# Mutating a nanobody against a Tistrella antitoxin domain

The target is the antitoxin Xre/MbcA/ParS-like toxin-binding domain-containing protein from *Tistrella*.

Target sequence: MEPTAHVRIRHSGRILARAAEVFGSREGAERWLQTPSPALDRHRPIDLLRTRRGRTLVETLLARLDYGVYV

Starting nanobody, numbered sequentially along the chain: QVQLQESGGGLVQPGGSLRLSCAASGFAIDVSLMGWFRQAPGKEREFVAASVQPRDRTNYADSVKGRFTISTDNAKNTVYLQMNSLNSGDTAVYYCAAGDALNFGSTSPKDFEYWGQGTQVTVSS

Structure prediction before any mutation:
Amino acid sequence: MEPTAHVRIRHSGRILARAAEVFGSREGAERWLQTPSPALDRHRPIDLLRTRRGRTLVETLLARLDYGVYV
Amino acid sequence: QVQLQESGGGLVQPGGSLRLSCAASGFAIDVSLMGWFRQAPGKEREFVAASVQPRDRTNYADSVKGRFTISTDNAKNTVYLQMNSLNSGDTAVYYCAAGDALNFGSTSPKDFEYWGQGTQVTVSS
Repeated sequence: MEPTAHVRIRHSGRILARAAEVFGSREGAERWLQTPSPALDRHRPIDLLRTRRGRTLVETLLARLDYGVYV
Repeated sequence: QVQLQESGGGLVQPGGSLRLSCAASGFAIDVSLMGWFRQAPGKEREFVAASVQPRDRTNYADSVKGRFTISTDNAKNTVYLQMNSLNSGDTAVYYCAAGDALNFGSTSPKDFEYWGQGTQVTVSS
């Protein structure tokens, strides 16, 4: 059985919260999740959240965006 | 279709100020690397300024630091370049450009995927 709707919502909610922290707004985070990214082979981040591997890729990308704050 | 439309160029006296606008469509500026480049006659296109929304980072060419300010209005999906204390060395066609936010820090035109048509800024008495 694929993850239930409430489990997907919880995983997406956690990633949305992290993205909102990095981008400084929920609106920007939501737009980013829906924007194809060259770093994700032009996939939208939101389309990768169904699998654990996809969520890890998205979280790694967010960490890379956040690391730019230190440099 | 991604489009970048610059406006606000013109003729200005030395020491004057001018604000350039870049209206973006087809993508959201708040998830992108936004930048300004300029090209004077006979010279290579050179980096002026760039910004990204993650942690509100900005970068400026040394020649414009303290005189130019890049800013954004996310509601209008528009990027601005405020240019103060203009001199003749600032005369150029100014281009708005967009790229991947992960390329922040690059000053190379090749790291910006989308470009506007340019707007002329002329500083003369």

All structures and binding outcomes described here are computed predictions, not measurements.

## 1. Asp100 to Trp and Leu102 to Trp

These two mutations in the nanobody's CDR3 are predicted to be deleterious. In the starting design, Asp100 rests against target Pro38, and Leu102 lies on target Leu61, Arg64 and Leu65. The mutant has no reliable binding pose, perhaps because the bulky indole rings do not fit. The starting sequence remains the working design.

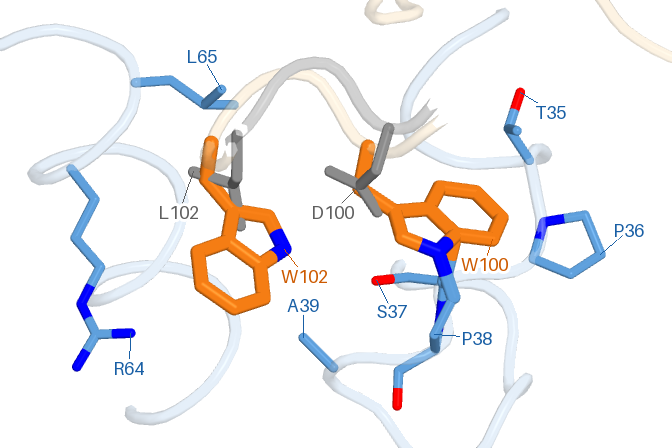
Asp100 to Trp and Leu102 to Trp near target Pro38, Arg64 and Leu65, with old side chains in gray, new ones in orange and target residues in blue. Here and below, any dashes link polar atoms that lie close in one sampled model; a bond that most other predictions lack is treated as absent in the text.

## 2. Val31 to Met and Arg55 to Asn

The predicted effect is deleterious. Val31, in CDR1, nestles against target Phe23, Arg31, Trp32 and Thr35, where methionine may be too long. Arg55, in CDR2, forms a salt bridge with target Asp66 that uncharged asparagine cannot reproduce. The mutant cannot be placed with confidence, and either change could be responsible.

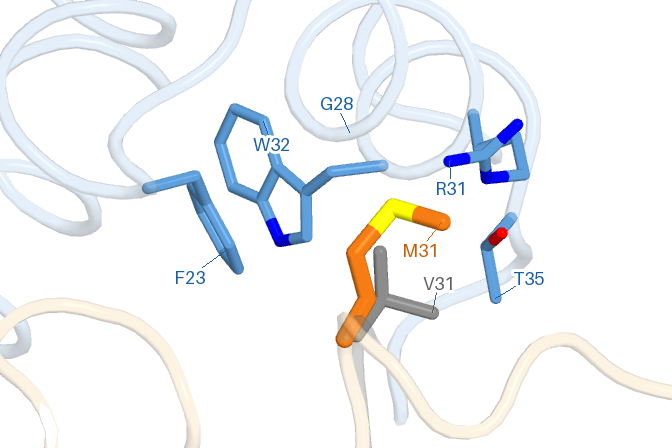
Val31 to Met, overlaid on the working design's pose, near target Phe23, Arg31, Trp32 and Thr35.

## 3. Val31 to Tyr and Gln53 to Ile

This mutant is predicted to be deleterious. Tyrosine puts a large ring where the compact Val31 sits, which may crowd the site. Gln53, in CDR2, only grazes target Val22 and Phe23. Isoleucine could in principle suit those nonpolar neighbors, but no dependable pose emerges to show whether it does.

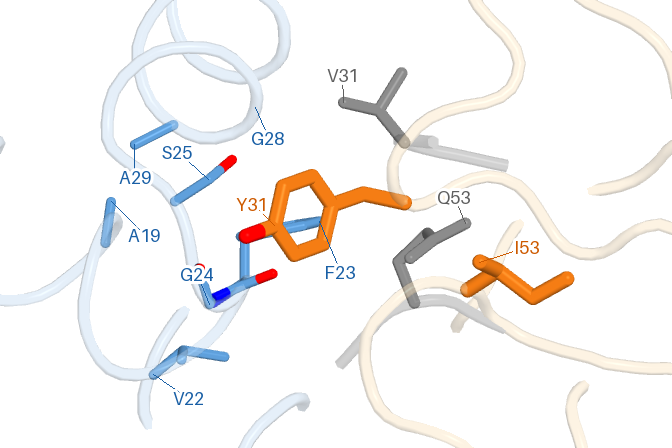
Val31 to Tyr and Gln53 to Ile, overlaid on the working design's pose, near target Val22, Phe23 and Gly28.

## 4. Arg57 to Ser and Asp100 to Asn

Together these mutations are predicted to be deleterious. Arg57, in CDR2, hydrogen-bonds to the backbone of target Leu65 and Gly68, a reach that serine probably lacks. Asn100 keeps the shape of the aspartate beside target Pro38 but drops its charge. The resulting complex is too uncertain to assign new contacts.

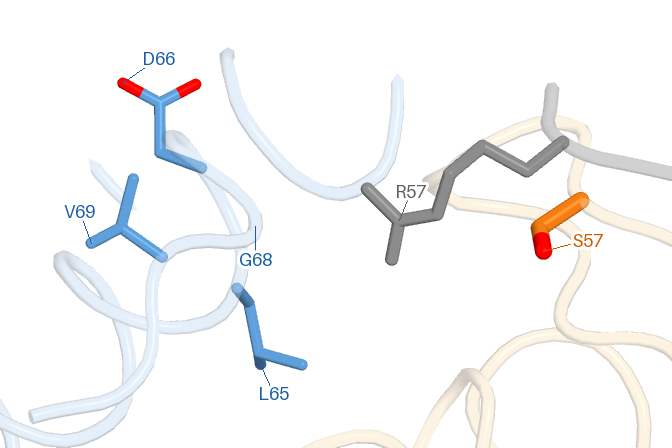
Arg57 to Ser near target Leu65, Asp66, Gly68 and Val69.

## 5. Asp30 to Phe and Leu102 to Asp

The pair is predicted to be deleterious. Phenylalanine removes the carboxylate with which Asp30, in CDR1, pairs with target Arg31. Meanwhile, Asp102 brings a charge to target Leu61 and Leu65, where shedding water is likely to be costly. No convincing binding mode remains.

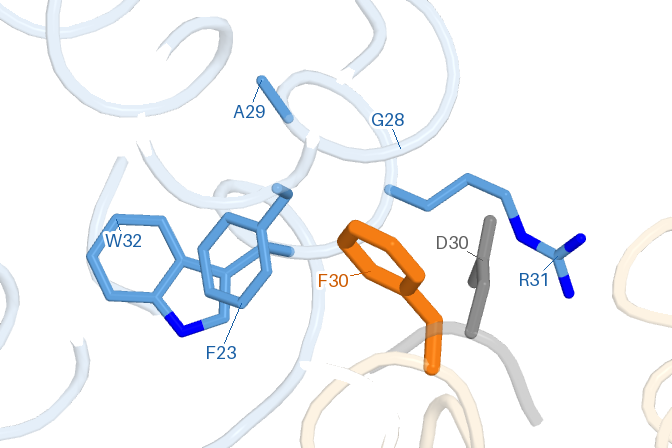
Asp30 to Phe near target Phe23, Gly28 and Arg31.

## 6. Ser32 to Arg and Phe112 to Tyr

This combination is predicted to be strongly beneficial, and it becomes the working design. Neither position 32 in CDR1 nor position 112 in CDR3 makes steady contact with the target, before or after mutation.

The differences appear elsewhere. Arg57 stops leaning on target Gly68 and instead lies against target Tyr70 and hydrogen-bonds to it. Leu102 gains a main-chain hydrogen bond with target Val71. The mutations may act by adjusting the nanobody's loops, but the contacts do not show how, or which mutation matters.

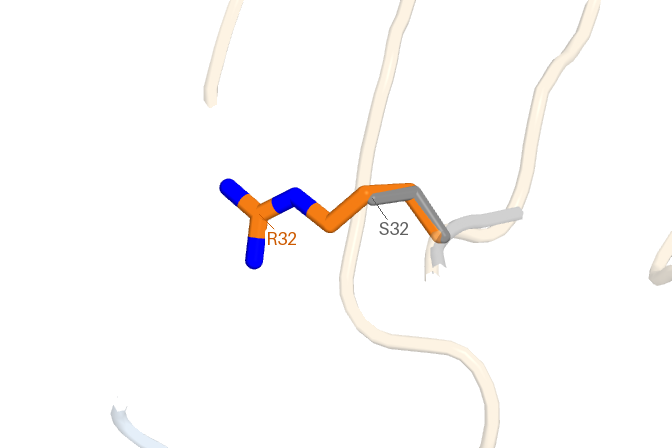
Ser32 to Arg, with no target residue near enough to be drawn.

## 7. Arg55 to Tyr and Leu102 to Gln

Against the new working design, this mutant is predicted to be strongly deleterious, and it cannot be docked reliably. Tyr55 has no positive charge to offer target Asp66. Gln102 substitutes a polar amide for the hydrocarbon that covers target Leu61 and Leu65. Both losses are plausible causes.

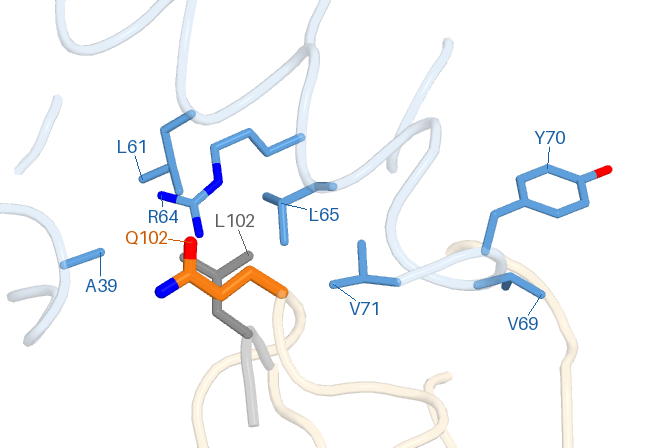
Leu102 to Gln near target Leu61, Arg64, Leu65 and Val71.

## 8. Val52 to Leu and Phe104 to Val

The predicted outcome is strongly deleterious. Both positions face target Tyr70: Val52, in CDR2, merely brushes it, whereas Phe104, in CDR3, sits against it. Valine offers much less surface than an aromatic ring, and the larger Leu52 apparently does not compensate. The mutant's position on the target is unresolved.

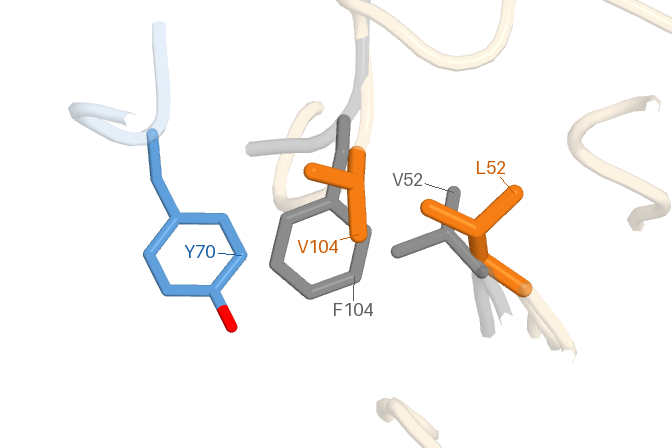
Val52 to Leu and Phe104 to Val beside target Tyr70.

## 9. Arg55 to His and Phe104 to Thr

These mutations are predicted to be strongly deleterious, leaving no trustworthy pose. Histidine is shorter than arginine and mostly uncharged at neutral pH, so it is probably a poor partner for target Asp66. Threonine, like valine before it, takes away the ring that meets target Tyr70.

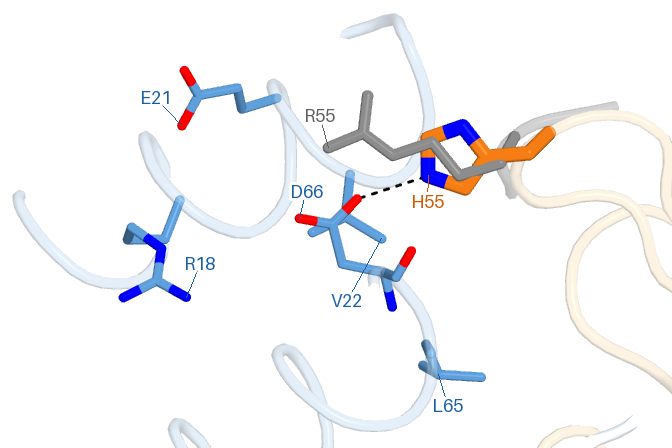
Arg55 to His near target Arg18, Glu21, Val22 and Asp66.

## 10. Val31 to Leu and Leu102 to Met

This pair is predicted to be strongly deleterious. Leucine adds a carbon beside target Trp32 and Thr35, and methionine trades a branched side chain for a flexible one over target Leu61 and Leu65. Both remain nonpolar, yet the complex becomes uncertain, which suggests that shape matters at one or both sites.

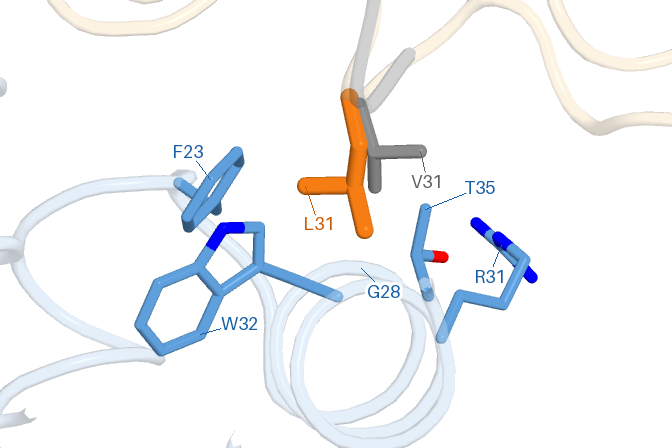
Val31 to Leu, overlaid on the working design's pose, near target Phe23, Arg31, Trp32 and Thr35.

## 11. Val31 to Tyr and Leu102 to Ile

A strongly deleterious effect is predicted. Tyr31 again may overfill the space by target Phe23 and Trp32. Isoleucine matches leucine in size but branches nearer the backbone, which could disturb the main-chain hydrogen bond to target Val71. Without a credible pose, the two effects cannot be separated.

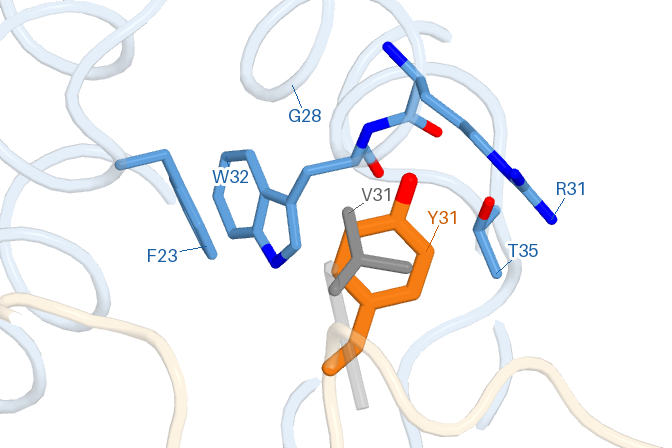
Val31 to Tyr near target Phe23, Arg31, Trp32 and Thr35.

## 12. Val31 to Asn and Leu102 to Val

This mutant is predicted to be strongly deleterious, with no well-defined binding mode. Asn31 is only modestly larger than valine, but it presents a polar group to target Phe23 and Trp32. Val102 stays nonpolar but may be too short to span target Leu61, Arg64 and Leu65.

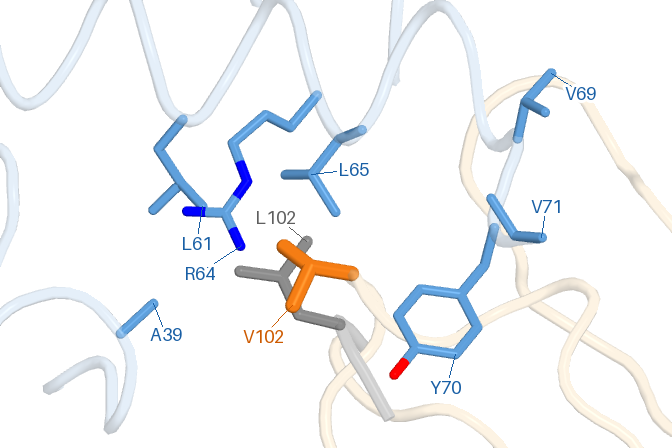
Leu102 to Val near target Leu61, Arg64, Leu65 and Val71.

## 13. Arg55 to Met and Ala101 to Gly

The two changes are predicted to be strongly deleterious. Methionine keeps much of arginine's length but cannot form the salt bridge to target Asp66. Ala101, in CDR3, is only in glancing contact with target Leu65 and Tyr70; glycine removes its methyl group and may loosen the loop. The mutant finds no secure placement.

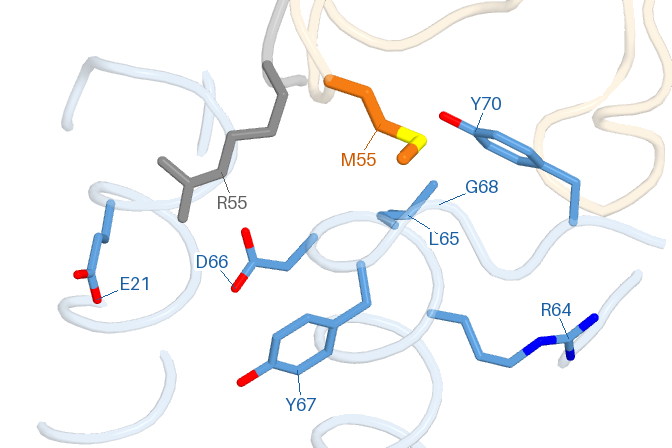
Arg55 to Met, overlaid on the working design's pose, near target Glu21, Leu65 and Asp66.

## 14. Ala101 to Leu and Asn103 to Ala

These CDR3 mutations are predicted to be strongly beneficial, and both are carried forward. Leu101 reaches target Phe23 and Leu65, plausibly covering a hydrophobic patch that alanine leaves largely unused. Ala103 gives up the contact that asparagine makes with target Val71.

Elsewhere, Arg55 gains a main-chain hydrogen bond with target Val22, and Leu102 meets target Tyr70, while Pro54 loses touch with target Val22. The new leucine contacts offer the simplest explanation, although neither mutation is tested alone.

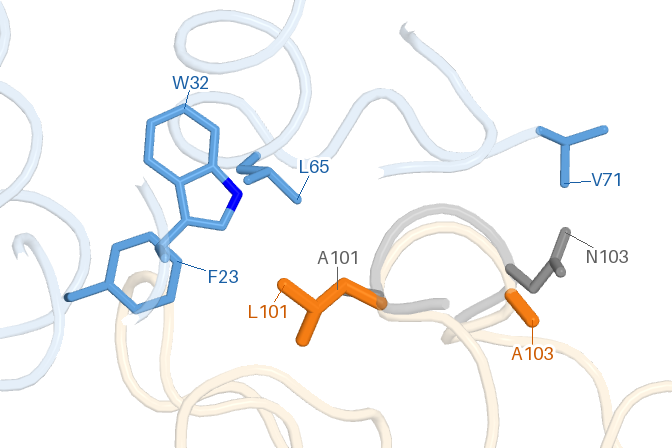
Ala101 to Leu and Asn103 to Ala near target Phe23, Trp32, Leu65 and Val71.

## 15. Asp30 to Glu and Ala103 to Val

The mutant is predicted to be beneficial and becomes the working design. Glu30 preserves the salt bridge with target Arg31 and, being one methylene longer, also touches target Gly28. Val103 restores contact with target Val71, now between two nonpolar residues. Arg55 adds a salt bridge with target Glu21, while Leu102 loses its contact with target Tyr70. Either mutation, or both, may account for the gain.

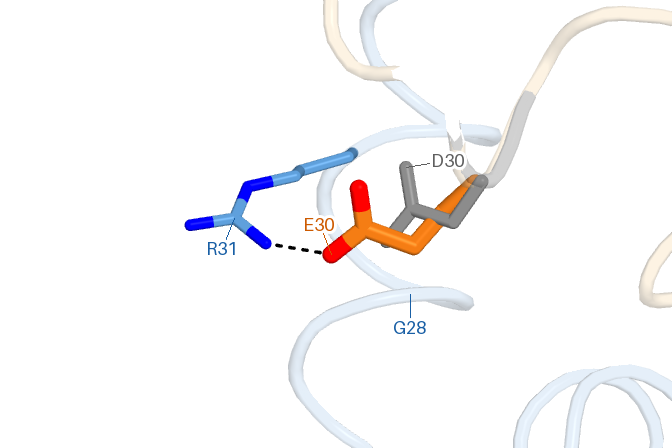
Asp30 to Glu beside target Gly28 and Arg31.

## 16. Glu30 to Pro and Asp100 to Asn

In combination, these are predicted to be strongly deleterious, and the pose is no longer dependable. Proline abolishes the ion pair with target Arg31 and restricts the CDR1 backbone. Asn100 again neutralizes the residue next to target Pro38, but because it never appears alone, its share of the loss is unknown.

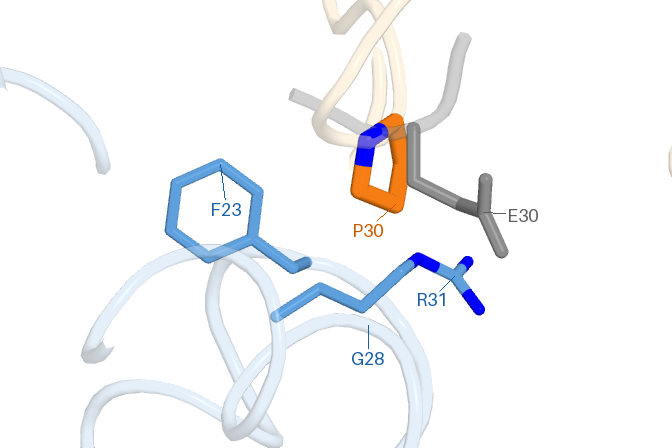
Glu30 to Pro near target Phe23, Gly28 and Arg31.

## 17. Arg55 to His and Arg57 to Asn

This CDR2 mutant is predicted to be strongly deleterious. His55 still touches target Asp66 and hydrogen-bonds to it, but the salt bridges to target Glu21 and Asp66 disappear, as does the main-chain bond to target Val22. Asn57 only skims target Leu65 and Gly68, losing arginine's hydrogen bonds to target Tyr70 and to the backbone of target Leu65 and Asp66. Pro54 shifts from target Leu65 to Val22. The shorter side chains appear unable to sustain this polar network.

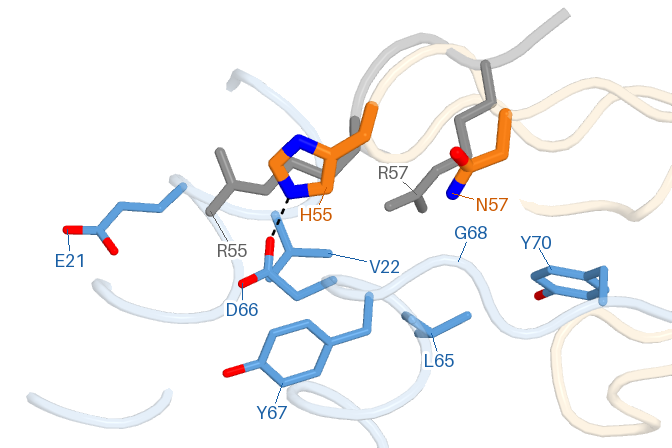
Arg55 to His and Arg57 to Asn near target Glu21, Leu65, Asp66 and Tyr70.

## What the target asks of a binder

The best design is mutant 15, which has a confidently modelled interface and is predicted to be a large improvement on the start. It carries Asp30 to Glu, Ser32 to Arg, Ala101 to Leu, Asn103 to Val and Phe112 to Tyr.

Its sequence is: QVQLQESGGGLVQPGGSLRLSCAASGFAIEVRLMGWFRQAPGKEREFVAASVQPRDRTNYADSVKGRFTISTDNAKNTVYLQMNSLNSGDTAVYYCAAGDLLVFGSTSPKDYEYWGQGTQVTVSS

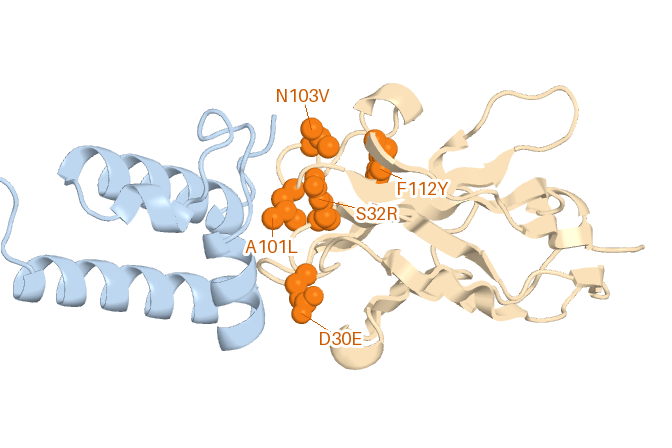
The final complex, with the target in pale blue, the nanobody in pale orange and side chains that differ from the start as orange spheres.

The predictions favor a hydrophobic center. Nanobody Pro54 and Leu101 cover target Phe23 and Leu65, and Leu102 lies across target Leu61, Arg64 and Leu65. Val103 meets target Val71, Phe104 supplies a ring for target Tyr70, and the compact Val31 fits against target Arg31, Trp32 and Thr35.

Around this center, they favor long, charged side chains: glutamate at 30 for target Arg31, arginine at 55 for target Glu21 and Asp66 despite the nearby target Arg18, and arginine at 57 for the target backbone and Tyr70. Asp100 is best kept beside target Pro38, and Arg32 and Tyr112 are worth retaining together, although their role is unexplained.

The predictions disfavor larger or polar residues at 31, every tested replacement of Leu102, small residues at 104, and the loss of charge at 30, 55, 57 or 100. Because all mutations come in pairs, these preferences are inferences from recurring patterns.